# Reviewing a minibinder against a Flavobacteriales prolyl isomerase

The binder covered a helical stretch of the target and the loops beside it, a surface mixing hydrophobic, polar and charged side chains. The target was a peptidyl-prolyl cis-trans isomerase from Flavobacteriales, and the binder was a helical protein of 65 residues. All structures and binding effects here were computed, and none was checked by experiment.

Target sequence: MKKVILFTFAVFALMSCDQKVIQYPVSYSNDDFMKRSQERGKLLHQEELQWFDDYMKTSDLKFVKTSSGFWISNSGQRTASTANNGDYIEFEYQVTDLENNILYSFNDNKVQKIILGKADIVRGLQAGLQLIPEGETAKLLLPSFLAYGGYGDTQKIAPDSPIIMDVKVLKIKKH

Starting binder: SEEEARRLREAALKAMREDMKKYGATPEARELYEHIEQQVEAQDFGEFELQQLARDFRDYLRSLQ

The two are predicted to dock like this:
């Protein structure tokens, strides 16, 4: 009985030492990278939500959160006079930061003439254009992931930048 | 949509592969990429999360220079 107990303790002690060495594989450090990336992303998203909340509290406009994850000032946009994918659309837009500094003016961007769904525009703008009736203006509050994302536009829009777009739909030609 | 999610995953992974060409990659960086690829294909990552992964991977590669 005593000899069996001693062998059991010795085996347990040796396995504990071996397990310590084995328990730190390279793949464990790769899981840490994923976790840190997710935590950083959550923090960034929370910061952008706080900026939008503060912006909307001081605005004279009412905003509605869309299913795509951006906000639009045209509440009750249920009119039949909006564009769909494949429609021809003419519009103007201006880009500002959350402090209302103009990054790109209406004159900088010119009137845009596109087929919706086929032009290379940010995802938030593509979704927003489908909510603005012909002849109307709306303000879009775009989180960075619906705008220029983690890279920015390499000009006036920095990485991880939420933006504001003032959009005026001039013409819709239904297809 | 599932088609759009697939396109977003592939775009993020392609950006990381291009960054490995541009900045160089150690064996450890290639191993990390393979792990990211496996996780992104096995789990449902949104566009925001994919963009953050691609940026963090670029920053990692640049830190090795």
């Amino acid at each position: 009985m005593k000899k069996v107990i001693l062998f059991t303790f010795a085996v347990f002690a040796l396995m504990s030492c071996d397990q310590k060495v084995i328990q730190y594989p390279v793949s464990y450090s790769n899981d840490d990278f994923m976790k840190r990336s997710q935590e950083r992303g959550k923090l960034l998203h929370q910061e952008e939500l706080q900026w939008f909340d503060d912006y909307m509290k001081t605005s004279d406009l009412k905003f509605v959160k869309t299913s795509s994850g951006f906000w639009i000032s045209n509440s009750g946009q249920r009119t039949a006079s909006t564009a769909n994918n494949g429609d021809y659309i003419e519009f103007e837009y201006q880009v500002t930061d959350l402090e209302n500094n103009i990054l790109y003016s209406f004159n900088d961007n010119k009137v845009q003439k596109i087929i919706l769904g086929k032009a290379d525009i940010v995802r938030g703008l593509q979704a927003g254009l489908q909510l603005i009736p012909e002849g109307e203006t709306a303000k879009l509050l775009l989180p960075s992931f619906l705008a220029y994302g983690g890279y920015g536009d390499t000009q006036k829009i920095a990485p991880d930048s939420p933006i504001i777009m003032d959009v005026k739909v001039l013409k819709i030609k239904k297809h | 949509s599932e088609e759009e999610a697939r396109r977003l995953r592939e775009a993020a992974l392609k950006a990381m592969r291009e960054d490995m060409k541009k900045y160089g990659a150690t064996p450890e960086a290639r191993e990390l990429y393979e792990h990211i690829e496996q996780q992104v294909e096995a789990q449902d990552f949104g566009e925001f999360e994919l963009q953050q992964l691609a940026r963090d991977f670029r920053d990692y590669l640049r830190s090795l220079q």

Each variant was made from, and compared with, the working design, meaning the best one up to that point. All swaps were in the binder.

## 1. p.Arg55Lys

Arg55, in the binder's third helix, formed a salt bridge with target Asp160. Lysine left the modelled interaction about as strong, and the swap was not kept. Lys55 rested against target Gly150 and Tyr151 instead, while binder Glu4 lost its salt bridge to target Arg123. Neither bridge appeared essential.

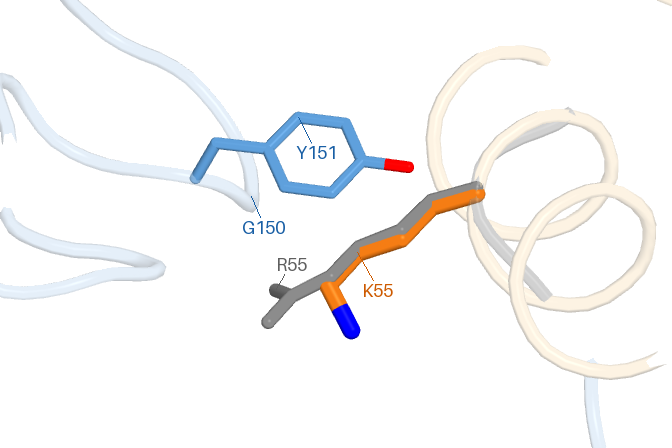
The p.Arg55Lys swap is overlaid near target Gly150 and Tyr151, with the old side chain gray, the new one orange and target residues blue. The close-ups each come from a single predicted structure, whose polar contacts are dashed; the text counts only contacts that most of the models share.

## 2. p.Leu32Asn

In the second helix, Leu32 lay against target Asn30 and Phe33. With asparagine, the modelled interaction became much weaker, and the leucine stayed. No reliable binding arrangement emerged. A short polar amide was probably a poor substitute for a hydrocarbon beside the aromatic ring.

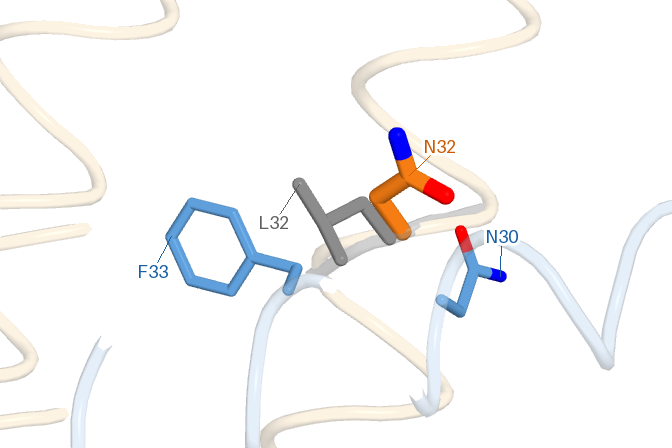
The p.Leu32Asn swap is laid onto the working design's pose beside target Asn30 and Phe33.

## 3. p.Leu53Met and p.Arg55His

Both positions belonged to the third helix, where Leu53 touched target Met34 and Arg55 paired with target Asp160. The modelled interaction weakened, so neither swap was retained. Met53 reached target Met34 and Ser37, while His55 traded the salt bridge for a hydrogen bond to the backbone of target Gly150. The cost could not be assigned to either swap alone.

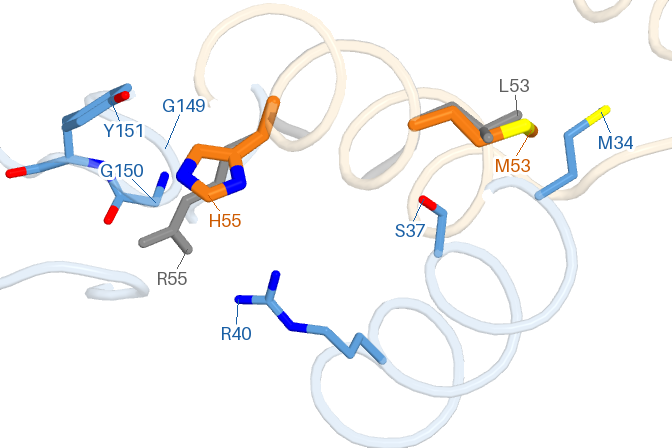
An overlay shows p.Leu53Met and p.Arg55His near target Met34, Ser37, Gly150 and Tyr151.

## 4. p.Glu31Pro

Glu31, in the second helix, only grazed target Asn30. Proline made no appreciable difference to the modelled interaction and was set aside. It too just brushed Asn30. Proline often disrupts helices, but may have been tolerated because this position lay near the start of one.

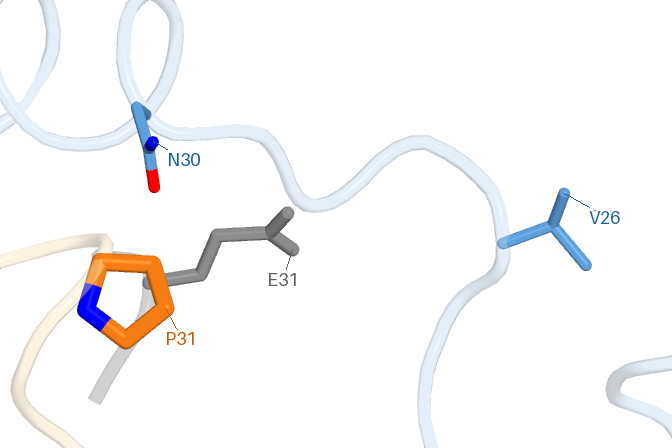
The p.Glu31Pro swap is shown near target Val26 and Asn30.

## 5. p.Leu32Glu

This variant replaced the leucine that met target Asn30 and Phe33 with an acid. The modelled interaction got weaker, and Leu32 remained. Glu32 still touched Phe33 but not Asn30, and binder His35 lost its hydrogen bond to target Asp31. Glutamate's longer carbon chain may have preserved some packing that asparagine could not, though both results suggested a preference for a nonpolar residue.

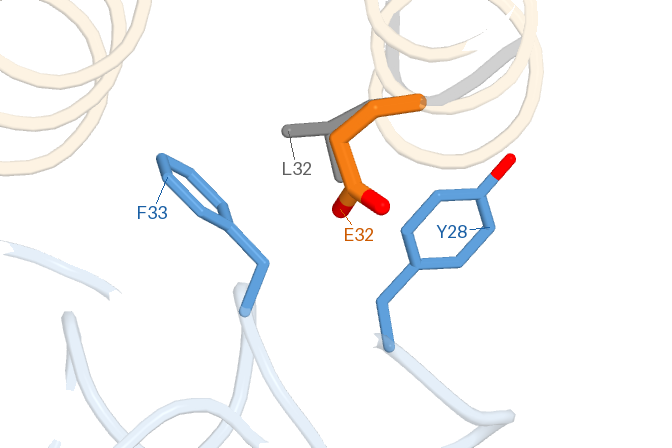
The p.Leu32Glu swap is overlaid beside target Tyr28 and Phe33.

## 6. p.Glu47Phe

Early in the third helix, Glu47 touched target Phe145 and formed a salt bridge with target Arg123. Phenylalanine weakened the modelled interaction and was dropped. The ring met Phe145 but had no contact with Arg123. The lost charge pairing may have contributed, as may the cost of fitting a bulky hydrophobic group beside a charged residue.

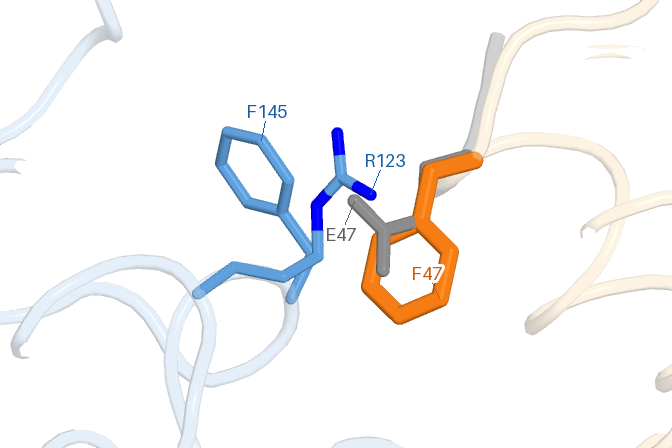
The p.Glu47Phe swap is shown with target Arg123 and Phe145.

## 7. p.His35Asp

His35, in the second helix, leaned on target Asn30 and hydrogen-bonded to target Asp31. The modelled interaction held steady with aspartate, which was not adopted. Asp35 kept the Asn30 contact without the hydrogen bond, and binder Gln52 gained one to target Arg40. The bond to Asp31 therefore seemed dispensable.

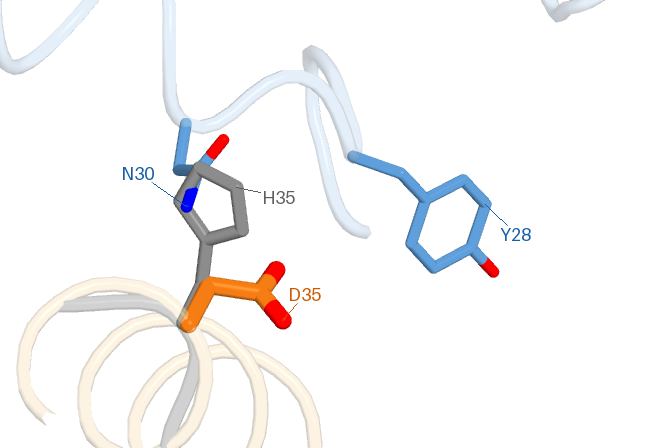
The p.His35Asp swap is overlaid near target Tyr28 and Asn30.

## 8. p.Glu31Asp and p.Leu53Glu

Glu31 had only a glancing contact with target Asn30, whereas Leu53 sat against target Met34. Together the swaps made the modelled interaction much weaker, and both were discarded. The binder had no dependable predicted placement. Putting a charge against methionine was a plausible cause, but the change at position 31 could not be excluded.

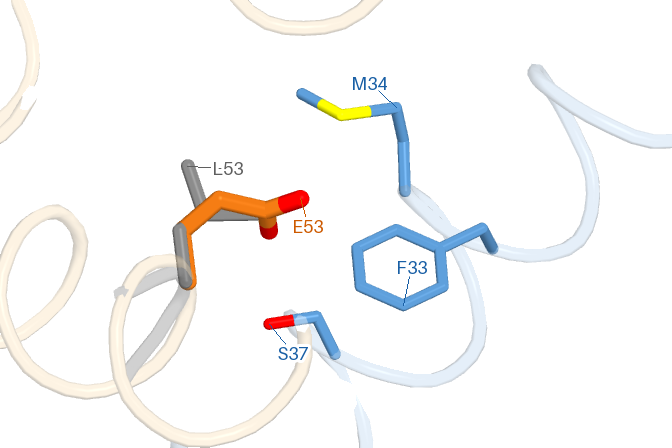
The p.Leu53Glu swap is laid onto the working design's pose beside target Phe33, Met34 and Ser37.

## 9. p.His35Tyr

A larger ring replaced the histidine that contacted target Asn30 and Asp31. The modelled interaction was essentially unchanged, so His35 stayed. Tyr35 kept a hydrogen bond to Asp31 and packed against target Asn30, Asp31 and Met34. Since a small acid and a large aromatic fared alike, this position appeared permissive.

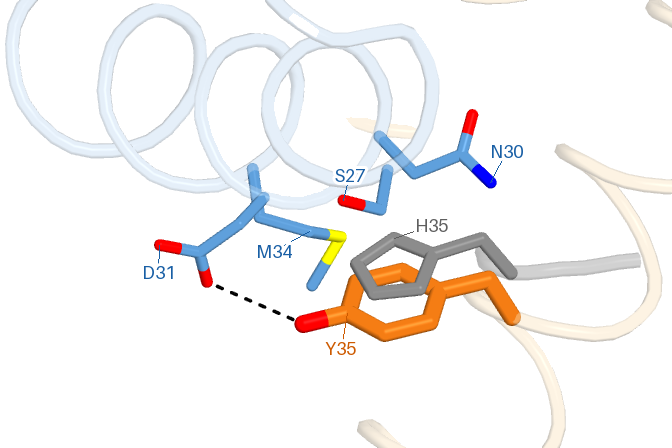
The p.His35Tyr swap is shown among target Ser27, Asn30, Asp31 and Met34.

## 10. p.Phe45Asn

Phe45, in the loop before the third helix, rested on target Met34. Asparagine left the modelled interaction at about the same strength and was not carried forward. Asn45 only skimmed target Gln38, but binder Glu49 gained a salt bridge to target Lys42, and binder Gln52 made contacts with target Ser37 and Arg40. These may have offset the missing ring.

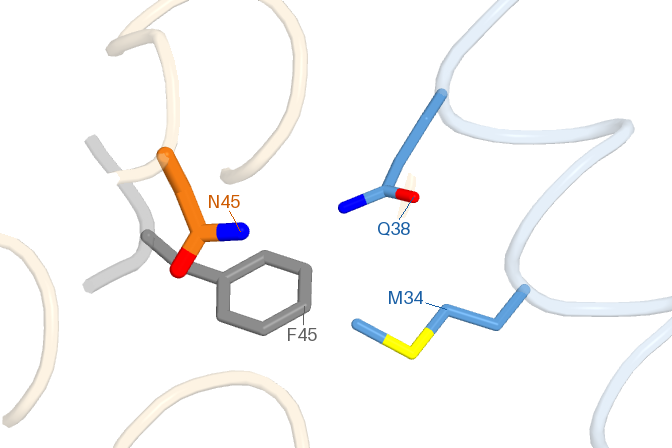
The p.Phe45Asn swap is shown near target Met34 and Gln38.

## 11. p.Gln39Ile

Gln39, in the second helix, also touched target Met34. The modelled interaction hardly moved with isoleucine, and the glutamine was retained. Ile39 met the same methionine, suggesting that glutamine already supplied what packing this position could usefully offer.

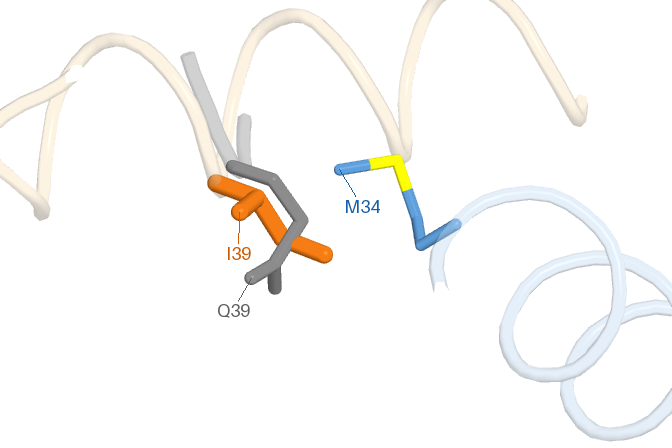
The p.Gln39Ile swap is shown beside target Met34.

## 12. p.Glu31Tyr

Tyrosine took the place of the glutamate that lightly brushed target Asn30. The modelled interaction weakened sharply, and the swap was rejected. No trustworthy arrangement of the complex was obtained. The original contact did not explain so large an effect, although a bulky ring might have been harder to accommodate than glutamate or proline.

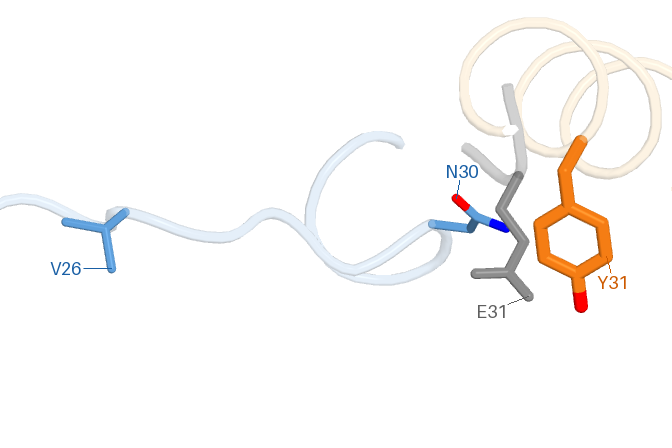
The p.Glu31Tyr swap is shown near target Val26 and Asn30.

## 13. p.Asp59Glu

Asp59, late in the third helix, had no consistent contact with the target. Glutamate made the modelled interaction stronger, and this variant became the working design. Glu59 made no lasting contact either. Elsewhere, binder His35, Phe45 and Phe48 gained contacts with target Met34, Gln38 and Glu48, respectively, while binder Glu47 lost its salt bridge to target Arg123. Glutamate favors helices more than aspartate does, so the benefit may have been indirect.

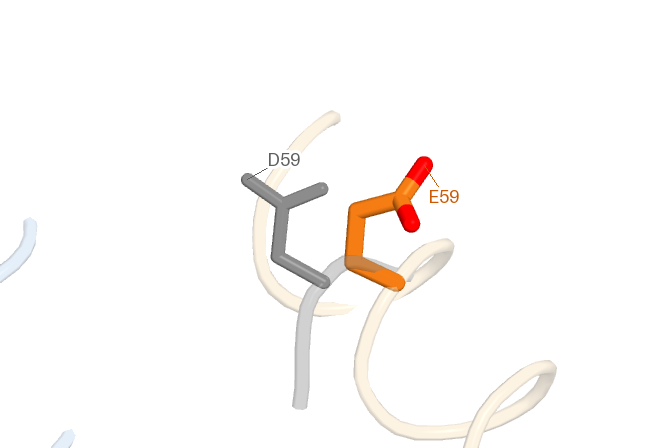
The p.Asp59Glu swap is shown with no target residue close enough to draw.

## 14. p.Phe48Tyr and p.Arg55Lys

In the working design's third helix, Phe48 nestled among target Gly41, Leu44, His45, Glu48 and Phe145. Arg55 touched target Gly150 and Pro159 and paired with target Asp160. The modelled interaction strengthened, and both swaps entered the working design.

Tyr48 preserved the ring's packing and added a hydrogen bond to target Glu48, while Lys55 kept the salt bridge. The new hydroxyl was a plausible source of the gain, given that lysine alone had been neutral. That test used an earlier design, however, so neither swap was isolated here.

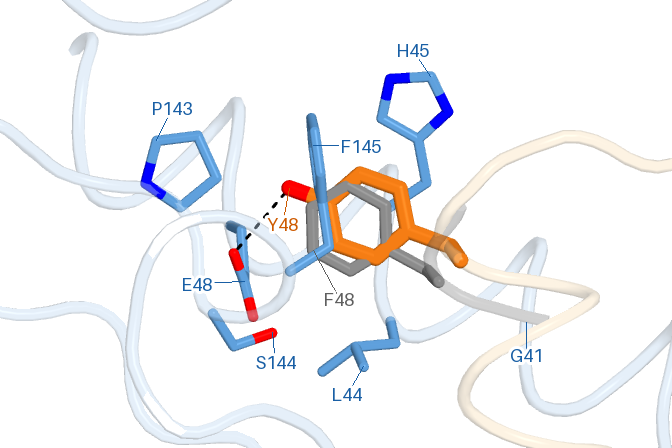
The p.Phe48Tyr swap is shown among target Gly41, Leu44, His45, Glu48 and Phe145.

## 15. p.Gln52Thr

Midway along the third helix, Gln52 lay against target Ser37, Arg40 and Gly41 and hydrogen-bonded to target Asp160. With threonine the modelled interaction got stronger, and the swap joined the working design.

Thr52 gave up the Asp160 bond but still touched Arg40 and Gly41. It hydrogen-bonded to the backbone of Ser37, and the backbones of binder Thr52 and Leu53 also bonded to that serine. The shorter side chain probably let the helices sit more snugly, even though binder Lys55 now lay near the like-charged Arg40.

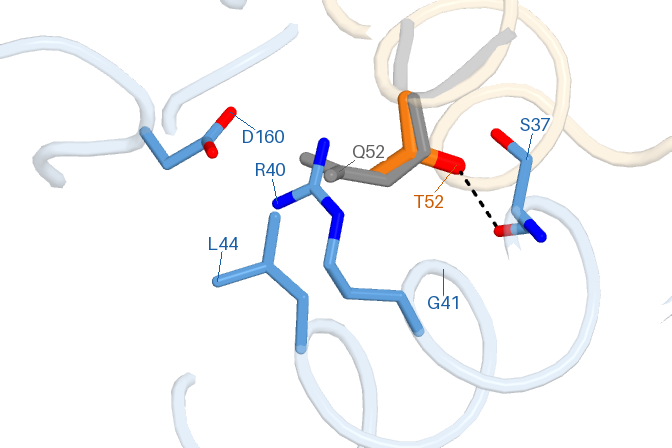
The p.Gln52Thr swap is shown with target Ser37, Arg40, Gly41 and Asp160.

## 16. p.Leu32Met and p.Phe57Tyr

Leu32 contacted target Asn30 and Phe33, while Phe57, in the third helix, scarcely reached Phe33. The pair left the modelled interaction about level and was not kept. Met32 reproduced the leucine's contacts, and Tyr57 remained marginal. This fitted a preference for a nonpolar residue at position 32, although methionine was not tried alone.

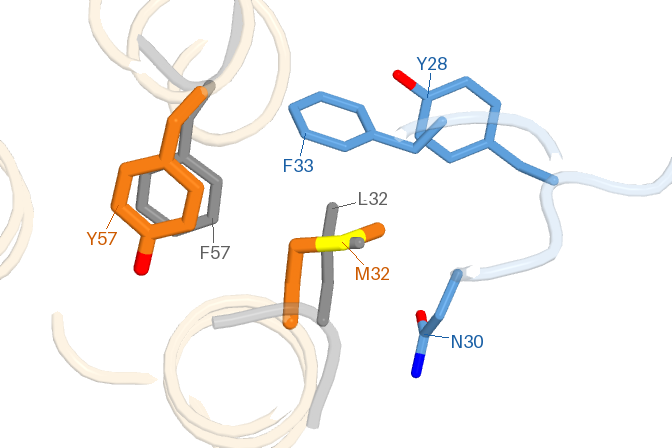
The p.Leu32Met and p.Phe57Tyr swaps are shown near target Tyr28, Asn30 and Phe33.

## 17. p.Ala15Val and p.Leu53Arg

Ala15, in the first helix, made faint contact with target Tyr151. Leu53 by now packed against target Phe33, Met34 and Ser37. The modelled interaction became much weaker, and the working design stood.

Val15 pressed on Tyr151. Arg53 touched Met34 and hydrogen-bonded to its backbone but lost Phe33, and binder Phe45 came away from target Met34 and Gln38. A charge in this hydrophobic patch may have been disruptive, though crowding by valine was also possible.

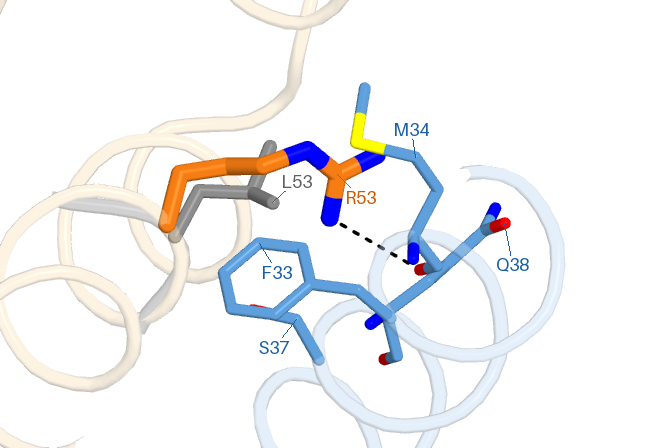
The p.Leu53Arg swap is shown with target Phe33, Met34, Ser37 and Gln38.

## 18. p.Ile36Lys and p.Glu49Leu

Ile36, in the second helix, sat against target Phe33 and Met34. Glu49, in the third, hydrogen-bonded to target Gln38 and touched target Lys42. These swaps greatly weakened the modelled interaction, and both were abandoned. The prediction gave no credible placement for the binder. Either could have been responsible, since one put a charge on a hydrophobic surface and the other removed a polar partner.

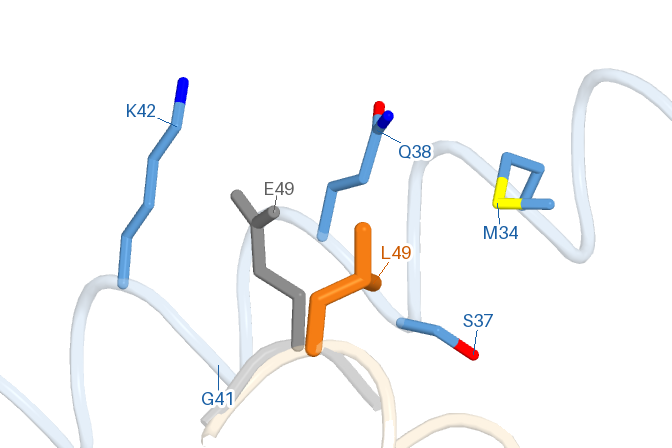
The p.Glu49Leu swap is shown near target Ser37, Gln38, Gly41 and Lys42.

## 19. p.Lys55Gln

Lys55 touched target Gly150 and Pro159 and formed a salt bridge with target Asp160, but also lay close to the positive target Arg40. Glutamine produced no clear change in the modelled interaction, so lysine remained. Gln55 hydrogen-bonded to Arg40, Asp160 and the backbone of Gly150. These bonds and the relief of repulsion may have balanced the lost salt bridge.

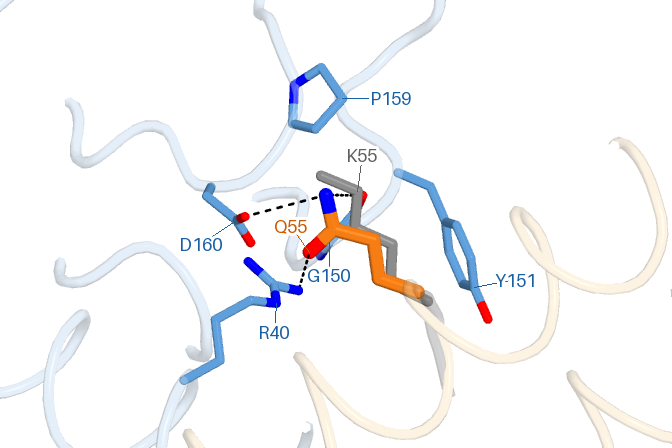
The p.Lys55Gln swap is shown among target Arg40, Gly150, Tyr151, Pro159 and Asp160.

## The resulting design

The best design was variant 15, carrying p.Phe48Tyr, p.Gln52Thr, p.Arg55Lys and p.Asp59Glu. Its modelled interaction was much stronger than the starting binder's, and its interface was predicted with confidence.

Final binder: SEEEARRLREAALKAMREDMKKYGATPEARELYEHIEQQVEAQDFGEYELQTLAKDFREYLRSLQ

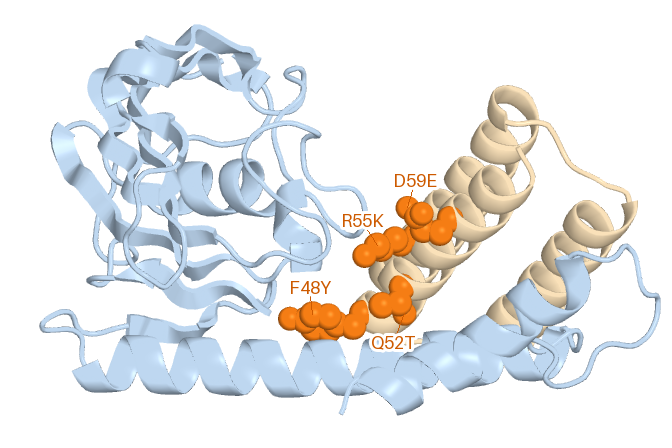
The whole final complex is shown with the target pale blue, the binder pale orange and the side chains that differ from the start as orange spheres.

## What the predictions favored

The predictions favored nonpolar cover for target Phe33 and Met34, supplied by binder Leu32, Ile36 and Leu53. The evidence was direct at position 32 and came only from paired swaps at 36 and 53.

Along the binder's third helix, they favored an aromatic residue at 48, with tyrosine able to reach target Glu48, and a compact threonine at 52 against target Ser37 and Gly41. Glutamate was preferred over aspartate at 59, away from the target. Binder Glu49, Gln51 and Asp56 supplied polar contacts to target Gln38, Ser144 and Asp160, and Ser37 and Arg40, respectively, though none was varied alone. Position 55 accepted arginine, lysine or glutamine, and positions 35, 39 and 45 tolerated the swaps tried.

The changes to avoid, by these predictions, were asparagine or glutamate at 32, tyrosine at 31, phenylalanine at 47 and, less certainly, charged side chains at 36 or 53.